Q: Which surface of the target, a helix-turn-helix domain-containing protein from Clostridium, does this nanobody cover?

Target: MYEIELKLKEKRTLAKISQANLAKKCNMTQSYISRIERQLKTPTLKSLENLSNALNIHPCDLLKINKIL

Starting nanobody: EVQLVESGGGLVQAGGSLRLSCAASGSNLSNSIMGWYRQAPGKQRVVVASIISGGTAEYSNSVKGRFTISRDNAKNTVYLQMNSLKPEDTAVYYCWLKRLFVRRYWGQGTQVTVSS

Structure prediction before any mutation:
């Protein structure tokens, strides 16, 4: 059984960009970025596309895949 | 948010059976993975079984063939039928629920004690 998680906080922190500035680049709210990083909200695929482009990474690099069994 | 309420734990003789239940309530319960972890005294919490909303189940090797996970989507309830219990199955059993990209929710835990 696989689970898929986001590495948004890790990748944003490595890029040295604030939640506020990332939100501005993606036309999102800082609150939305914060909720995603706190694992409280499921972003859309469109949001993931915008986030990966703003961070200059492959969209798959936002994903953490875990095998739980 | 999501709340999980576990029941069915207790003391049982080796070779016996127990059935655990976990009722989920809250919003956004569809398309979730549900399952059970257990934590034995002095040990790390480990996955026991999981089930998707479509009914596909997976088991740890230590319980495969003895335990059966099932799910009633109408009641938002997951069950763990535990047969042929061994003293090494003694643990606190935690129900959990996971949605894509959302943190895992946990129940309070229910104690299962298997005496020899």
């Amino acid at each position: 059984m696989y689970e898929i998680e986001l590495k948004l906080k890790e990748k944003r922190t490595l890029a040295k960009i604030s939640q506020a500035n990332l939100a501005k680049k993606c036309n999102m709210t800082q609150s939305y970025i914060s909720r995603i990083e706190r694992q409280l909200k499921t972003p859309t695929l469109k949001s993931l596309e915008n986030l990966s482009n703003a961070l200059n990474i492959h969209p798959c690099d936002l994903l953490k895949i875990n095998k739980i069994l | 948010e999501v709340q999980l309420v576990e029941s069915g734990g207790g003391l049982v003789q080796a070779g016996g059976s127990l059935r655990l239940s976990c009722a989920a309530s809250g919003s956004n319960l569809s398309n979730s993975i549900m399952g059970w972890y257990r934590q034995a005294p002095g040990k790390q919490r480990v996955v026991v079984a999981s089930i998707i909303s479509g009914g596909t189940a997976e088991y740890s090797n230590s319980v495969k063939g003895r335990f059966t996970i099932s799910r009633d989507n109408a009641k938002n309830t997951v069950y763990l039928q535990m047969n042929s219990l061994k003293p090494e199955d003694t643990a606190v059993y935690y129900c959990w629920l996971k949605r894509l990209f959302v943190r895992r929710y946990w129940g309070q835990g229910t104690q299962v004690t298997v005496s020899s």

A: It covers strands near both ends of the chain, a neighbouring loop and the edge of a helix, largely through CDR3. All structures and binding outcomes here are computed rather than measured. Numbering runs sequentially along each chain, not by an antibody scheme, and residues are the nanobody's unless marked as the target's.

Q: What do I33T and L100D do?

A: Predicted binding is reduced. T33 in CDR1 gains contact with target M1, but D100 in CDR3 loses leucine's packing against target I4 and T42, keeping only a backbone hydrogen bond. A charge probably suits that partly nonpolar patch poorly. The starting design remains the current lead.

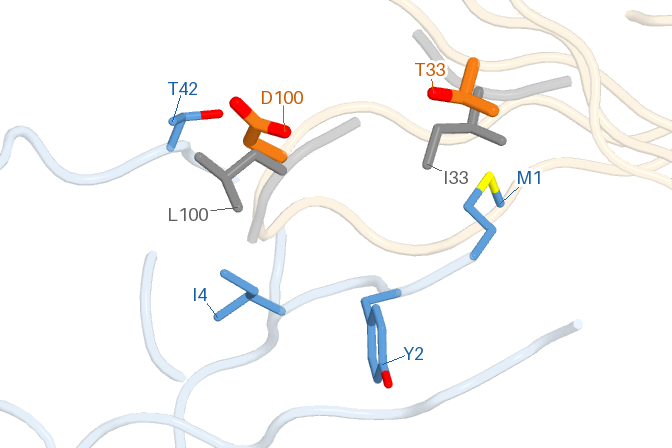
I33T and L100D near target M1, Y2, I4 and T42, with old side chains gray, new ones orange and target residues blue. Only one of the repeated predictions is pictured each time, with dashes for its possible hydrogen bonds; a bond that most other predictions lack is treated as absent in the text.

Q: And R103S with R104N, in CDR3?

A: Predicted affinity falls sharply, and no reliable pose emerges. In the current lead, R103 bonds backbone to backbone with target Q39, and R104 forms a salt bridge with target E3 that neutral asparagine cannot reproduce.

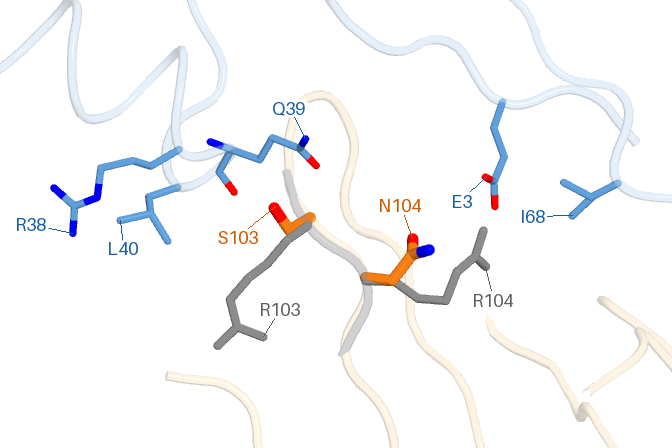
R103S and R104N overlaid on the earlier pose, near target E3 and Q39.

Q: What about I33D and V102I?

A: Computed binding goes far down, leaving the nanobody's placement uncertain. I33 only grazes target Y2, while V102 rests on target K41. Adding a charge seems more disruptive than lengthening valine, though this design cannot separate them.

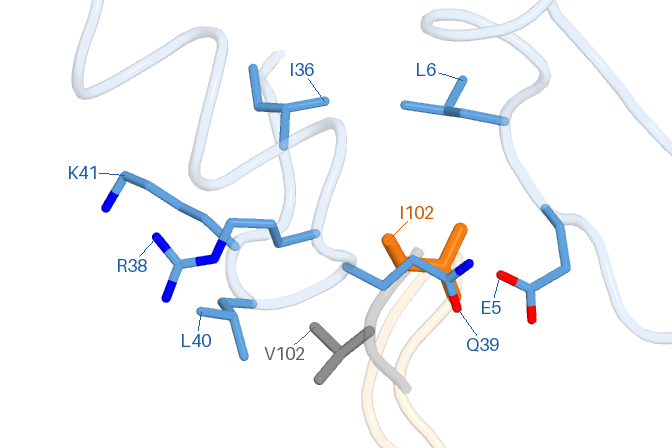
V102I overlaid on the earlier pose, near target L40 and K41.

Q: How do K98N and R99Q fare in CDR3?

A: Predicted binding is much weaker, with no dependable model of the complex. K98 pairs with the negative charge of target E5, whereas R99 merely brushes target T42, so the lysine may be the greater loss.

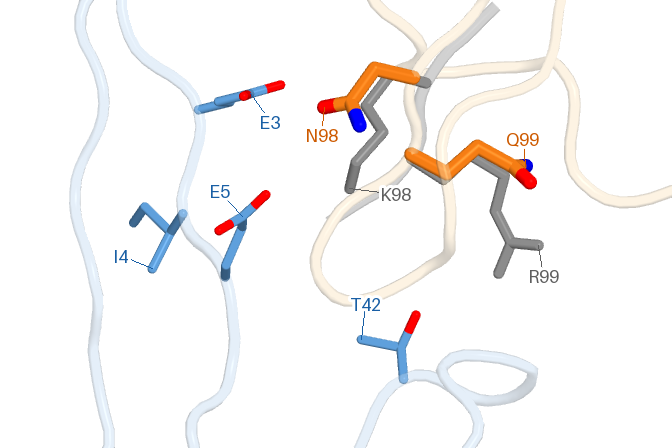
K98N and R99Q beside target E3, E5 and T42.

Q: And T56R with R103Y?

A: This design is expected to reduce affinity greatly, and its pose is unresolved. T56 in CDR2 has no stable contact, and R103 holds target Q39 through its backbone, so the old contacts offer little explanation.

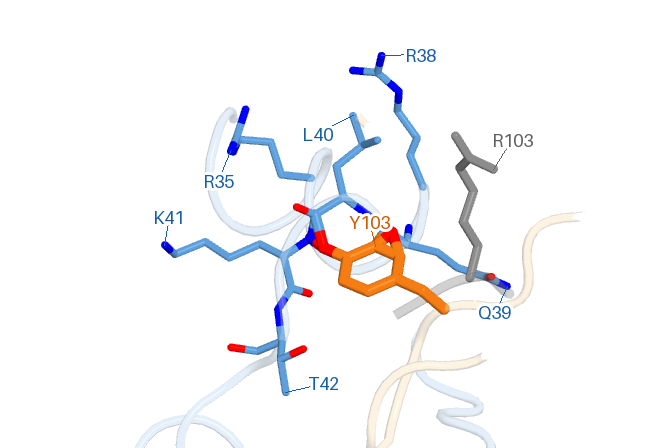
R103Y near target R38, Q39 and L40.

Q: What happens with S50D and F101L?

A: Predicted affinity falls steeply, without a trustworthy pose. F101 in CDR3 fills a largely hydrophobic pocket formed by target I4, E5, L6, T42, P43, L48 and L63. Leucine may fit it poorly, or aspartate in CDR2 may be unwelcome beside nonpolar target M1 and L69.

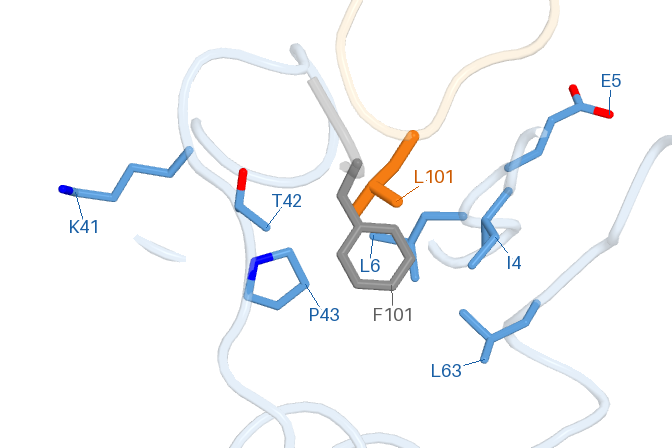
F101L among target I4, L6, P43 and L63.

Q: What of W96D and L100W?

A: Computed binding goes down. D96 in CDR3 gives up tryptophan's contact with target I68, a plausible cost. W100 keeps target I4 and adds a hydrogen bond to the backbone of target Y2, but loses its packing against target T42.

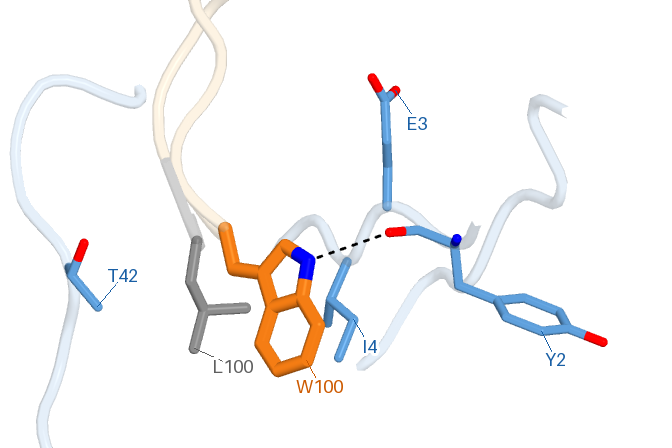
L100W beside target Y2, I4 and T42.

Q: And Y59S with F101P?

A: Predicted binding is greatly reduced, and the arrangement becomes uncertain. Y59 in CDR2 hardly reaches target L69, so suspicion falls on proline, which removes the pocket's aromatic ring and constrains the backbone.

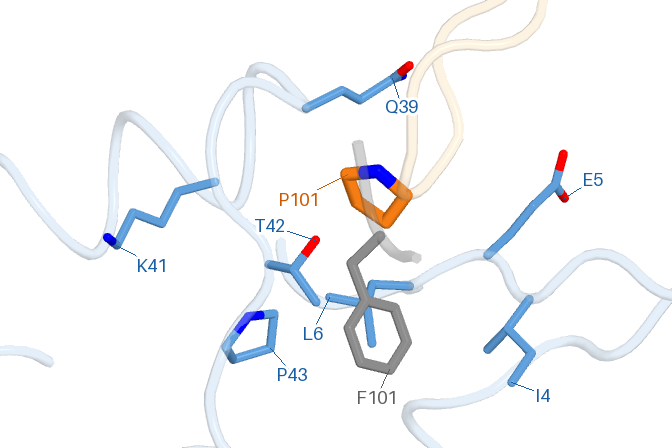
F101P near target I4, L6 and P43.

Q: How about I52F and F101T?

A: Predicted binding is far weaker, with no clear pose. Small, polar threonine probably leaves the pocket underfilled, although enlarging I52 in CDR2 could also disturb its contact with target M1.

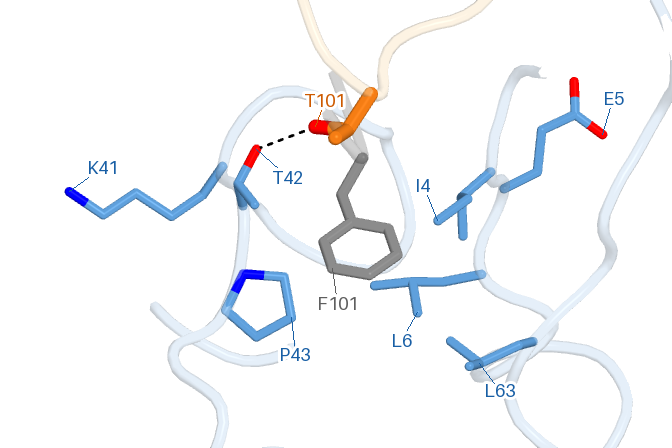
F101T among target I4, L6, T42 and L63.

Q: What do S50I and F101I give?

A: Predicted affinity falls. I50 gains packing against target M1, I68 and L69, but I101 retains only target I4, L6 and T42, and its neighbours lose packing on the target loop. The gains apparently cannot offset a looser CDR3.

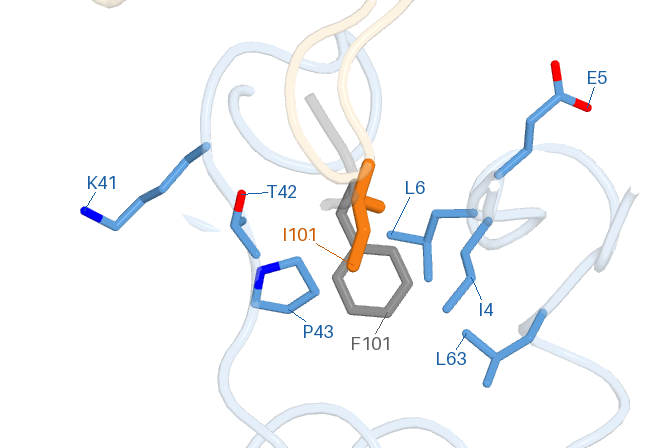
F101I near target I4, L6, K41 and T42.

Q: And F101L together with R103G?

A: Computed binding drops heavily, and the nanobody cannot be placed reliably. Leucine again replaces the pocket's ring, while glycine may loosen the backbone that meets target Q39.

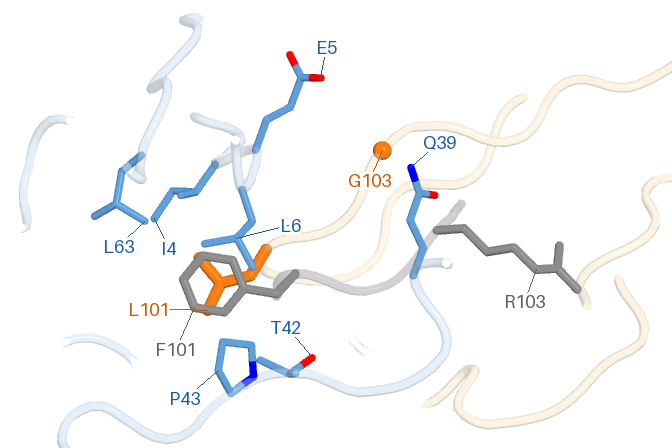
F101L and R103G near target I4, L6 and Q39.

Q: What about I33M and V102I?

A: Predicted binding is improved, making this the current lead. M33 reaches target M1 and E3, and I102 touches target L40 as well as K41. Both extend the packing, so neither earns sole credit. V102I also accompanied I33D, which points to aspartate as that design's likely problem.

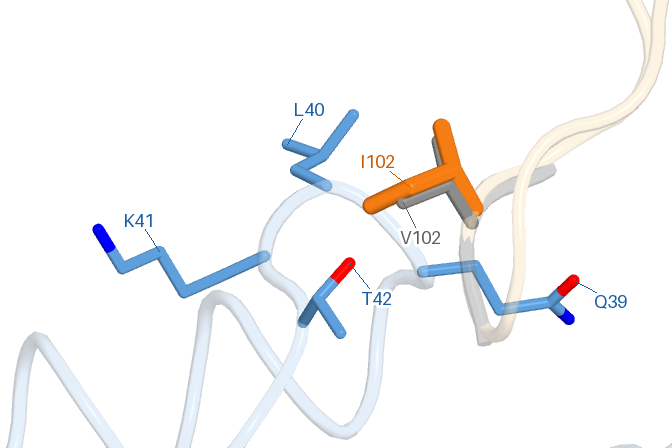
V102I beside target Q39, L40 and K41.

Q: How do F101R and R103Q fare on that background?

A: They are expected to reduce affinity severely, and no convincing pose remains. Burying arginine's charge among target I4, L6 and L63 is probably costly, though glutamine may contribute.

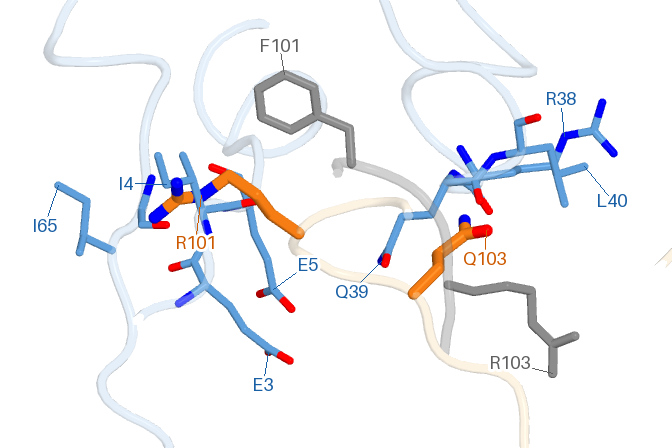
F101R and R103Q overlaid on the earlier pose, near target I4, E5 and Q39.

Q: And K98N with R104V?

A: Predicted affinity falls a long way, with the geometry left in doubt. In the current lead, K98 only skims target E3 and E5, while R104 forms a salt bridge to target E3. Removing both charges plausibly weakens attraction to this acidic strand.

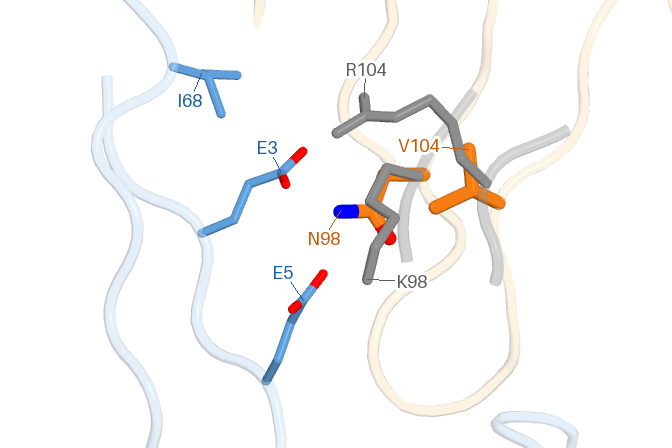
K98N and R104V overlaid on the earlier pose, near target E3, E5 and I68.

Q: What follows from F101Y and I102V?

A: Predicted binding is much weaker, and the pose is unsettled. I102V reverses the substitution that reached target L40, but the starting design tolerates valine. Tyrosine's hydroxyl in a nonpolar pocket is therefore the likelier difficulty.

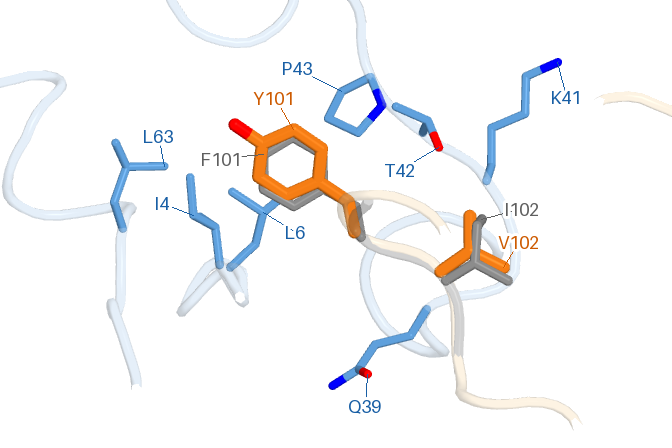
F101Y and I102V near target L6, K41, P43 and L63.

Q: And S50G with R103K?

A: Computed binding goes up, and this design becomes the current lead. G50 mostly gives up the contact serine had by now with target M1. K103 preserves both the positive charge and the backbone bond to target Q39. These contacts do not explain the gain.

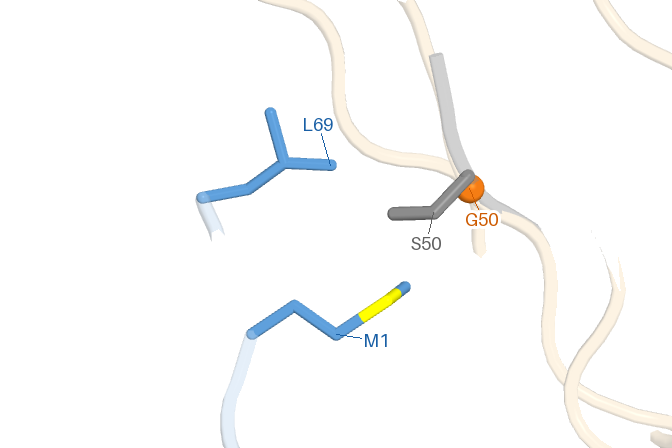
S50G beside target M1 and L69.

Q: What do Y59E and L100H do?

A: Predicted binding is sharply reduced. Position 59 stays at the fringe of target L69, while H100 keeps the backbone bond to target T42 but stops packing against it. E58 also loses packing on target M1, and F101 on target L48 and L63, suggesting a wider loosening.

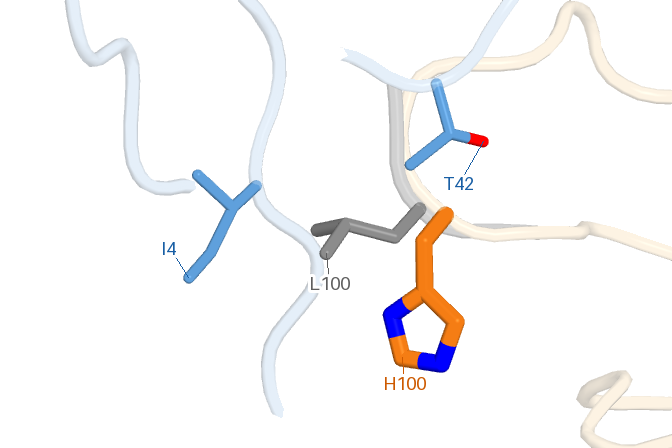
L100H beside target I4 and T42.

Q: How about E58L and F101V?

A: Computed binding goes down substantially. L58 in CDR2 still lies against target M1 and L69 but loses glutamate's hydrogen bond to the target backbone. V101 gains a backbone bond with target I4 yet no longer reaches target P43, L48 or L63. Either loss could matter.

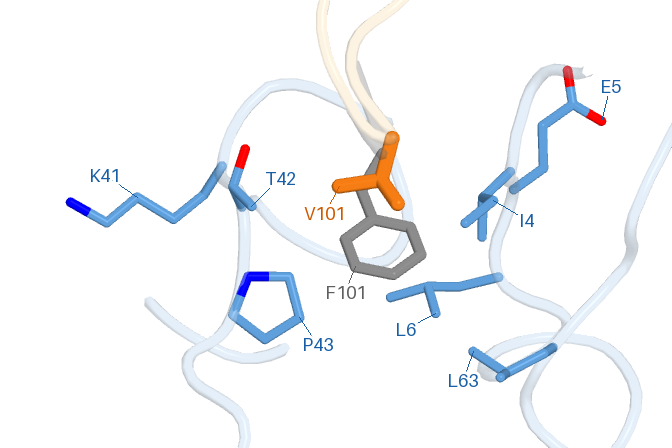
F101V among target I4, L6, P43 and L63.

Q: And I51V with F101M?

A: Predicted affinity rises, so both substitutions join the current lead. Position 51 in CDR2 scarcely meets target M1 either way. M101 touches less of the pocket, keeping target I4, E5, L6 and P43. However, K98 regains its salt bridge with target E5, L100 packs against target I4, and I102 reaches target Q39. Flexible methionine may let the loop settle better, though its effect is not isolated.

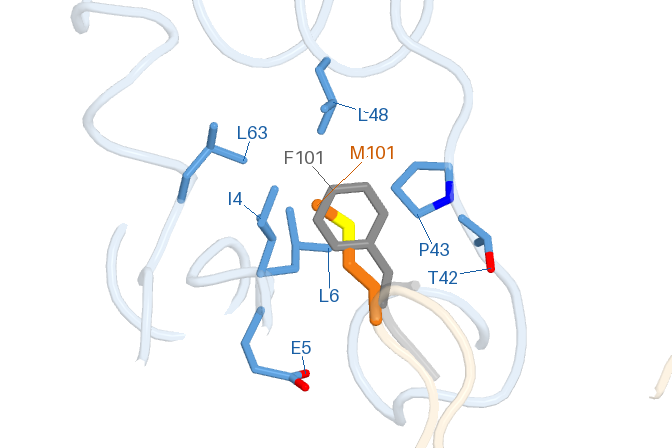
F101M among target I4, E5, L6 and P43.

Q: Which design is best overall?

A: The one carrying I33M, S50G, I51V, F101M, V102I and R103K, whose predicted binding is far stronger than the starting design's.

Its sequence: EVQLVESGGGLVQAGGSLRLSCAASGSNLSNSMMGWYRQAPGKQRVVVAGVISGGTAEYSNSVKGRFTISRDNAKNTVYLQMNSLKPEDTAVYYCWLKRLMIKRYWGQGTQVTVSS

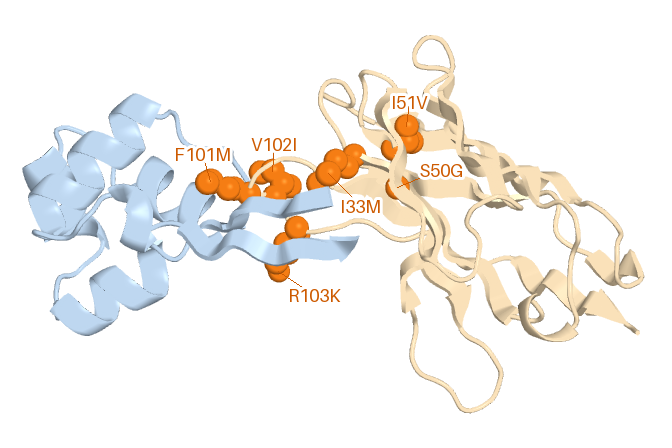
The final complex, with the target pale blue, the nanobody pale orange and side chains changed from the start as orange spheres.

Q: What does this target want from a binder?

A: The predictions favor a hydrophobic CDR3 tip flanked by positive charges. L100, M101 and I102 cover the target's first strand and its Q39 to P43 loop, with backbone bonds from positions 100 and 103. K98 and R104 pair with target E5 and E3. Around them, M33, framework V47, E58 and W96 cover the target's chain ends.

Position 101 appears selective: designs with methionine or phenylalanine fare best, while those with branched aliphatic, polar or charged residues, proline or tyrosine fare worse. The predictions also favor lysine or arginine at 103 and leucine at 100, and disfavor designs that put aspartate at 33, 50 or 96 or remove the charges at 98 and 104. Because the substitutions come in pairs, each single-position preference remains an inference.